Target, a bacterial ABM domain-containing protein: MAIVVKYDVQGMDASRYDEIIRQLAAIGQGEPDGRMYHICYGDSERLQVIDVFEDYDRLNAFGQQLLPILQRLGIEVQPEAIEVYNIIEGRAD

Starting design, an 85-residue minibinder: QDILNDPEFKRILSKLSEKQQKHFKFYVQYVVNMDPEEIEEAKEFLEKAEKEIPKSEKDLEILKKLSELVLEDLRRKARRRRRRQ

The site spans a helical stretch of the target from Tyr56 to Gln71, the loop from Glu76 to Pro79 and the strand from Glu80 to Glu83. The binder covers it mainly with helix 2, with helix 3 alongside. All structures are computed models, and every binding outcome is a prediction drawn from them. Each candidate is built from the best design so far, termed the template.

The candidate bearing N33F and E41L is predicted to outperform the starting design and becomes the template. Asn33 on helix 2 only grazes target Leu67 and Gln71, whereas Phe33 packs against both and against Pro68. Leu41 on helix 3 adds a marginal contact with target Gln78. Covering the nonpolar Leu67 and Pro68 plausibly helps, although the mutations are not separated.

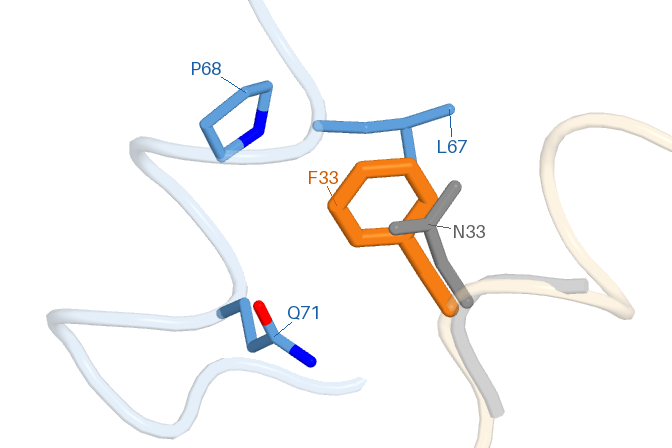
N33F beside target Leu67, Pro68 and Gln71, with the old side chain gray, the new one orange and target residues blue. The close-ups each come from a single predicted structure, whose polar contacts are dashed; the text goes by what most predictions agree on, which may be fewer bonds.

The H23D/Y30E variant is a far weaker predicted binder than the template, and its pose differs. His23 hydrogen-bonds to target Tyr56 and the Ala81 backbone, while Asp23 makes no steady contact. Tyr30 packs against target Leu67, Val77 and Pro79, of which Glu30 keeps only Leu67. A carboxylate probably suits this hydrophobic patch poorly.

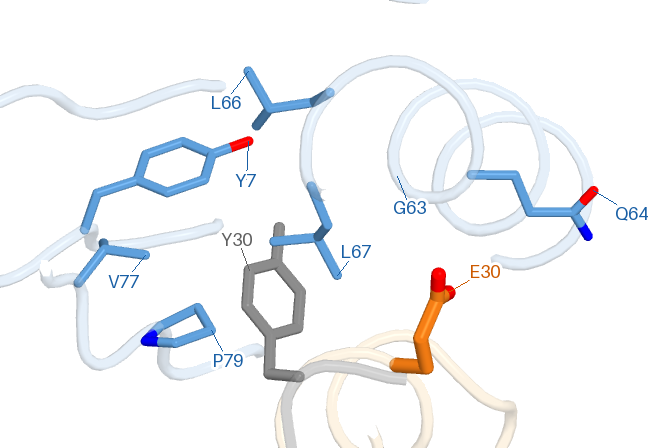
Y30E with target Tyr7, Gly63, Gln64, Leu66, Leu67, Val77 and Pro79.

In silico, Y27F with F33N should lower affinity. Lacking the tyrosine hydroxyl, Phe27 loses the hydrogen bond to the backbone of target Ala81 and no longer packs against Glu80. Asn33 hydrogen-bonds to target Gln71 but gives up Leu67 and Pro68. Either loss could explain the decline.

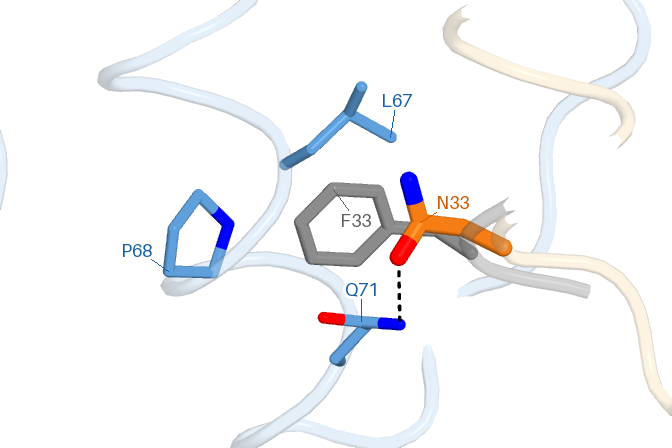
F33N with target Leu67, Pro68 and Gln71.

Predicted binding by the K19T/F26W/Y30R/E52K variant trails the template badly, and no reliable pose emerges. In the template, Lys19 forms a salt bridge with target Glu83, and Phe26 lies against target Val5, Leu59, Pro79 and Ala81. Tryptophan may crowd that surface, and Arg30 would bring charge to the neighboring nonpolar patch, but no single cause can be assigned.

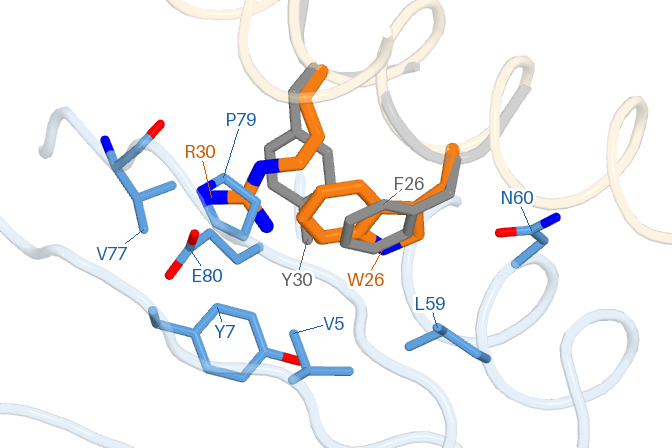
F26W and Y30R laid onto the template's pose, with target Val5, Tyr7, Leu59, Asn60, Val77, Pro79 and Glu80.

For Y30V with F33L, the prediction is a large loss. The pose changes, leaving Val30 loosely touching target Asn60, Gln64 and Leu67 and moving Leu33 to Leu59 and Pro79. Both replacements are hydrophobic, which suggests that size or ring shape also matters at one or both positions.

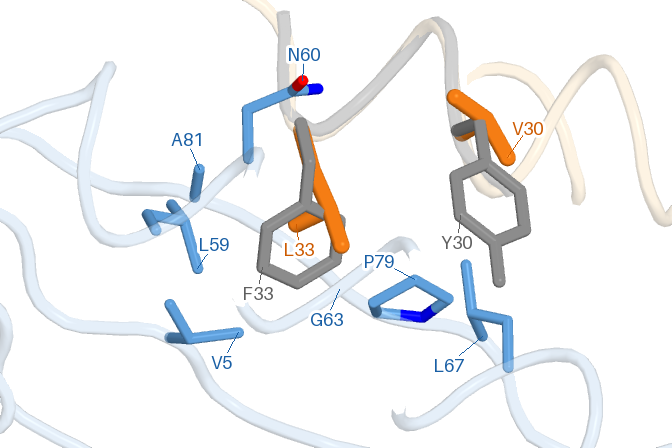
F33L and Y30V with target Val5, Leu59, Asn60, Gly63, Leu67, Pro79 and Ala81, the old binder laid onto the new pose.

The candidate bearing F26M and F33I is expected to fall well short of the template. It also docks differently: Met26 moves to target Leu67, Leu70 and Gln71, while Ile33 takes over Pro79 and Ala81. The two positions roughly trade patches, so the rings may help fix the orientation of helix 2.

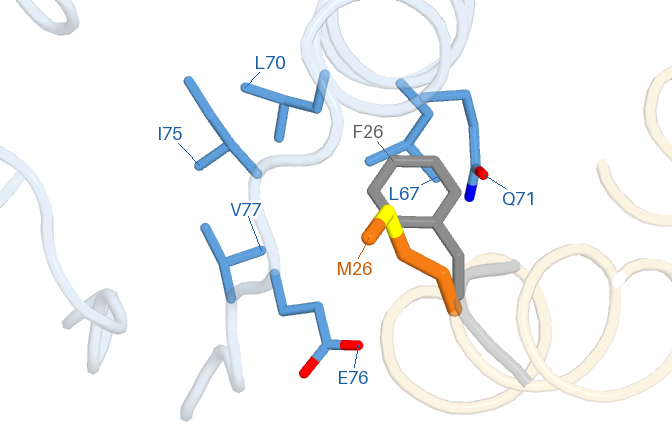
F26M with target Leu67, Leu70, Gln71, Ile75, Glu76 and Val77, the old binder laid onto the new pose.

The K19M/F33P variant is modeled as a much weaker binder, with no dependable pose. Methionine cannot form the salt bridge to target Glu83. Proline removes the ring covering target Leu67 and Pro68 and, lacking a backbone NH, may distort helix 2.

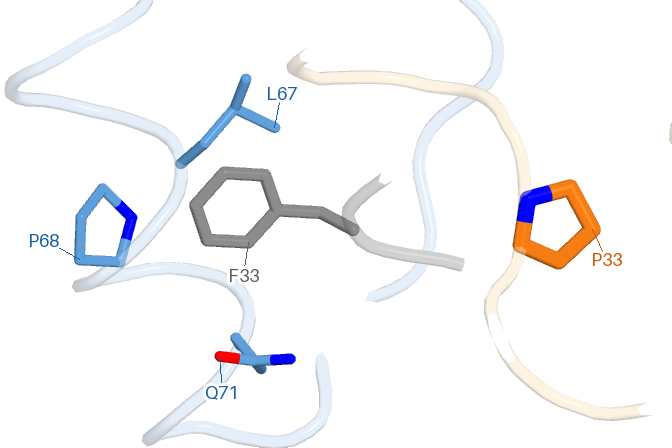
F33P laid onto the template's pose, with target Leu67, Pro68 and Gln71.

By computation, Q20E with E52Q should raise affinity, and this candidate becomes the template. Position 20 has no steady target contact before or after. On helix 3, Glu52 sits near the like-charged target Glu80, whereas neutral Gln52 packs against it and hydrogen-bonds to the Ala81 backbone. Relieved repulsion and the new bond likely outweigh the packing lost by binder Lys19 and Lys48.

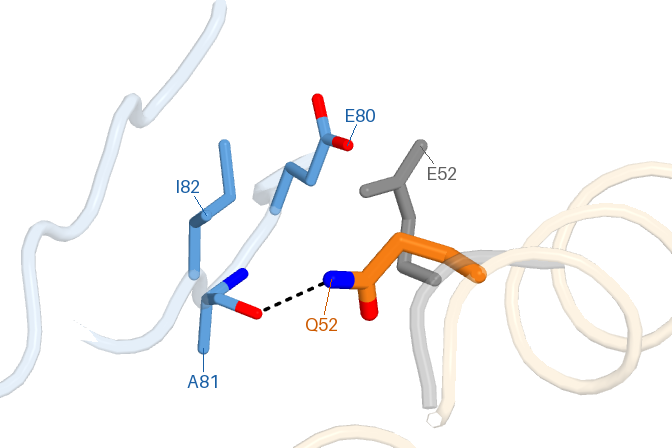
E52Q with target Glu80, Ala81 and Ile82.

Modeled binding by the Q29R/F33M variant lags far behind the template. Gln29 hydrogen-bonds to target Asn60 and Gln64 and packs against Gly63 and Leu67, a close fit that the longer Arg29 reduces to glancing contacts. Met33 keeps target Leu67 and Gln71 but not Pro68. Binder Gln52 also loses its backbone hydrogen bond.

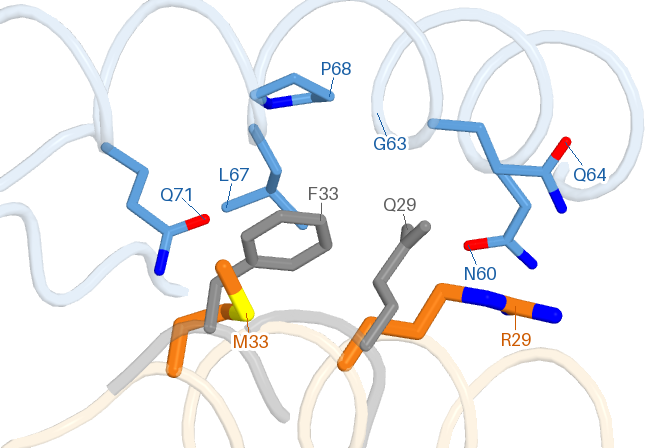
Q29R and F33M with target Asn60, Gly63, Gln64, Leu67, Pro68 and Gln71.

For D2E, K25A, E38K and P54A together, the prediction is a gain, and all four enter the template. In a binder loop, Glu38 faces the like-charged target Glu76, and Lys38 turns this into a salt bridge. Positions 2 and 54 make no steady contact, and position 25 still only brushes target Asn60. The charge reversal is the most plausible contributor, though it is not tested alone.

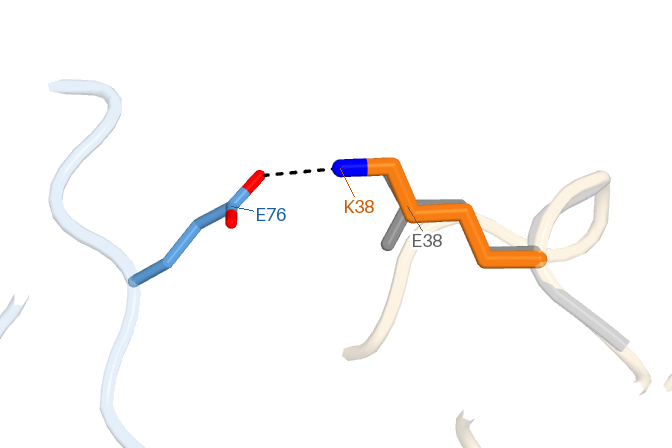
E38K with target Glu76.

The candidate bearing K19R and K77R is predicted to perform like the template, which is retained. Arg19 preserves the salt bridge to target Glu83 and the packing against Met1, suggesting that either basic residue serves. Binder position 77, on helix 4, has no steady target contact in either form.

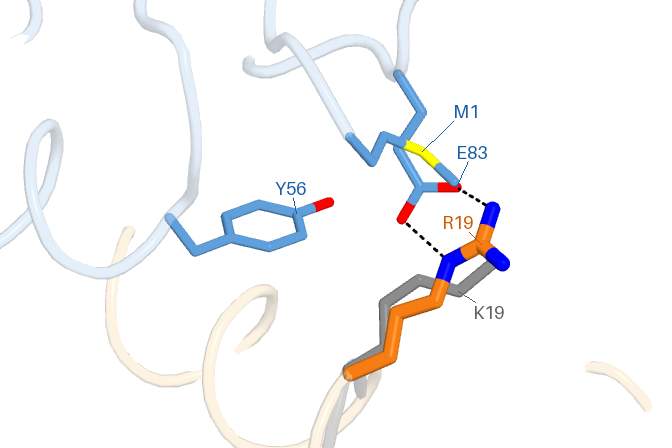
K19R with target Met1, Tyr56 and Glu83.

The Y30G/F33L variant is computed to bind far more weakly than the template. With no side chain, Gly30 leaves target Leu67 and Val77 and scarcely reaches Pro79, and it may also loosen the helix. Leu33 packs against target Leu67 and Leu70 but abandons Pro68 and Gln71.

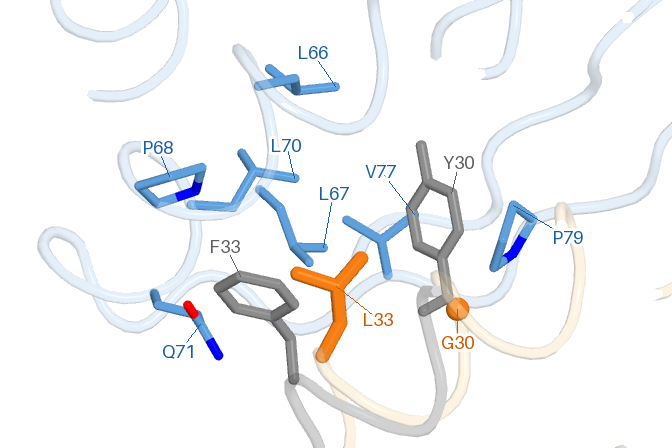
F33L and Y30G with target Leu66, Leu67, Pro68, Leu70, Gln71, Val77 and Pro79.

In silico, Q1Y, K19F, Y27Q and F33Y together should sharply lower affinity, and the pose is uncertain. The mutations replace the residues that bond to target Gln64, Glu83 and the Ala81 backbone, and add a hydroxyl to the ring at 33. Whether that hydroxyl alone is tolerated remains unresolved.

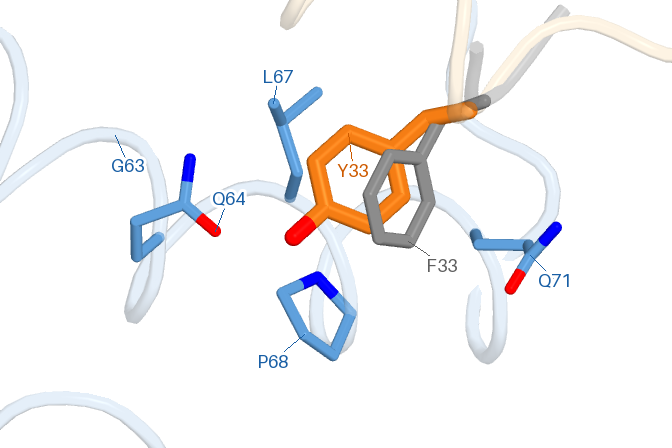
F33Y laid onto the template's pose, with target Gly63, Gln64, Leu67, Pro68 and Gln71.

Expected binding by the Q1T/H23W/Y30A/Q52Y variant falls far below the template, again without a trustworthy pose. Bulky Trp23 may be unable to reproduce the histidine's hydrogen bonds to target Tyr56 and Ala81, and Ala30 is probably too short to span the hydrophobic patch. Both replaced glutamines also make hydrogen bonds to the target in the template.

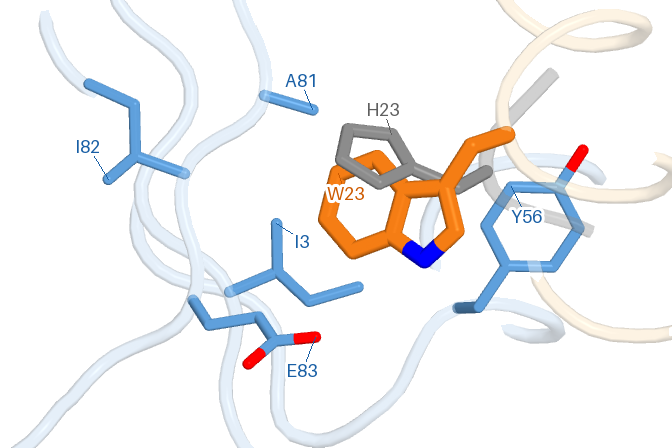
H23W with target Ile3, Tyr56, Ala81, Ile82 and Glu83.

For K22N with F33V, the prediction is a loss. Asn22 keeps the packing against target Tyr56 and the backbone hydrogen bond to Asn60, but forfeits the lysine's salt bridge to Asp57. Val33 reaches only target Gln71, no longer covering Leu67 or Pro68.

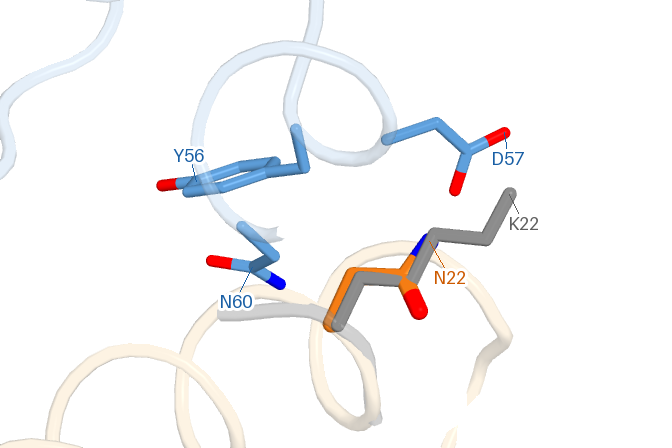
K22N with target Tyr56, Asp57 and Asn60.

The candidate bearing K19P and Y27F is predicted to underperform the template by a wide margin. Pro19 loses target Met1 and the Glu83 salt bridge and barely meets Tyr56. Phe27 again lacks the hydrogen bond to the target's Ala81 backbone, consistent with a role for the hydroxyl.

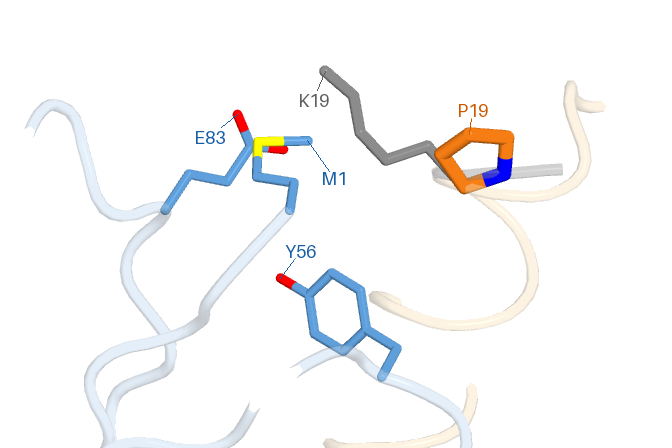
K19P with target Met1, Tyr56 and Glu83.

The F26A/Y30W variant is a far weaker binder in the model. Trp30 retains target Leu67, Val77 and Pro79 and adds Tyr7, but Ala26 loses Pro79 and Ala81 and only skims Leu59 and Asn60. The missing phenyl ring is the likelier cause, although Trp30 is not isolated.

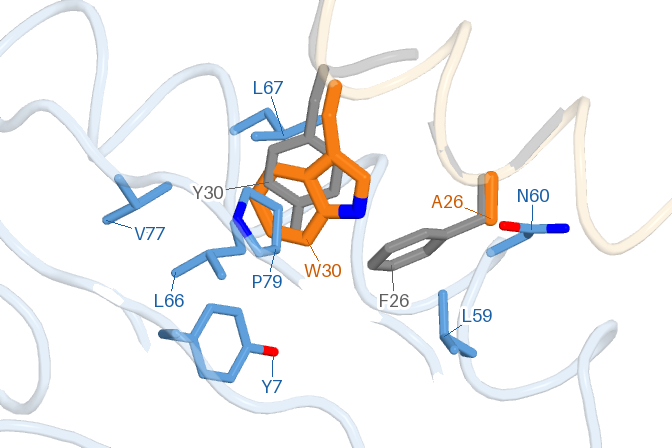
Y30W and F26A with target Tyr7, Leu59, Asn60, Leu66, Leu67, Val77 and Pro79.

The best design overall carries D2E, Q20E, K25A, N33F, E38K, E41L, E52Q and P54A. Its predicted binding is far better than that of the starting design, and its interface is modeled with confidence.

Final design: QEILNDPEFKRILSKLSEKEQKHFAFYVQYVVFMDPEKIELAKEFLEKAEKQIAKSEKDLEILKKLSELVLEDLRRKARRRRRRQ

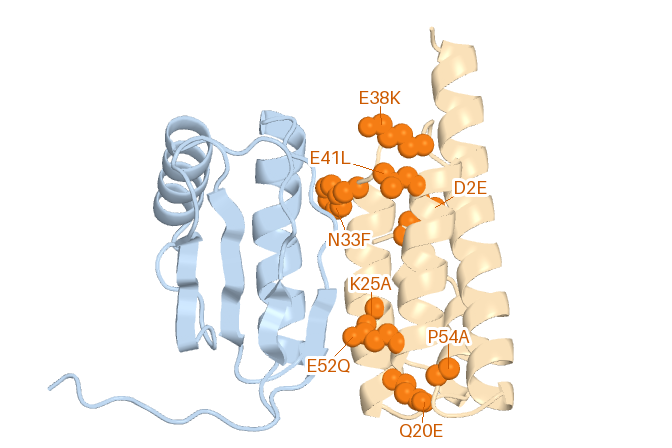
The whole final complex, with the target pale blue, the binder pale orange and side chains that differ from the start as orange spheres.

For this target, the predictions favor a row of aromatic side chains on binder helix 2: Phe26 over target Leu59, Pro79 and Ala81, Tyr30 over Leu67, Val77 and Pro79, and Phe33 over Leu67, Pro68 and Gln71. Binder Phe45 adds packing against target Gln78 and Pro79. Around this core, the favored design hydrogen-bonds to the target's Ala81 backbone through His23, Tyr27 and Gln52, and to target Asn60 and Gln64 through Gln29.

The acidic rim appears to want Lys or Arg at binder position 19 for target Glu83, Lys22 for Asp57, Lys38 for Glu76, and a neutral residue at 52 beside Glu80. The predictions disfavor smaller, aliphatic or charged replacements for the core rings, proline or glycine in helix 2, loss of the Tyr27 hydroxyl, and acidic residues facing the target's glutamates. Because every candidate combines mutations, these preferences for individual positions remain inferences.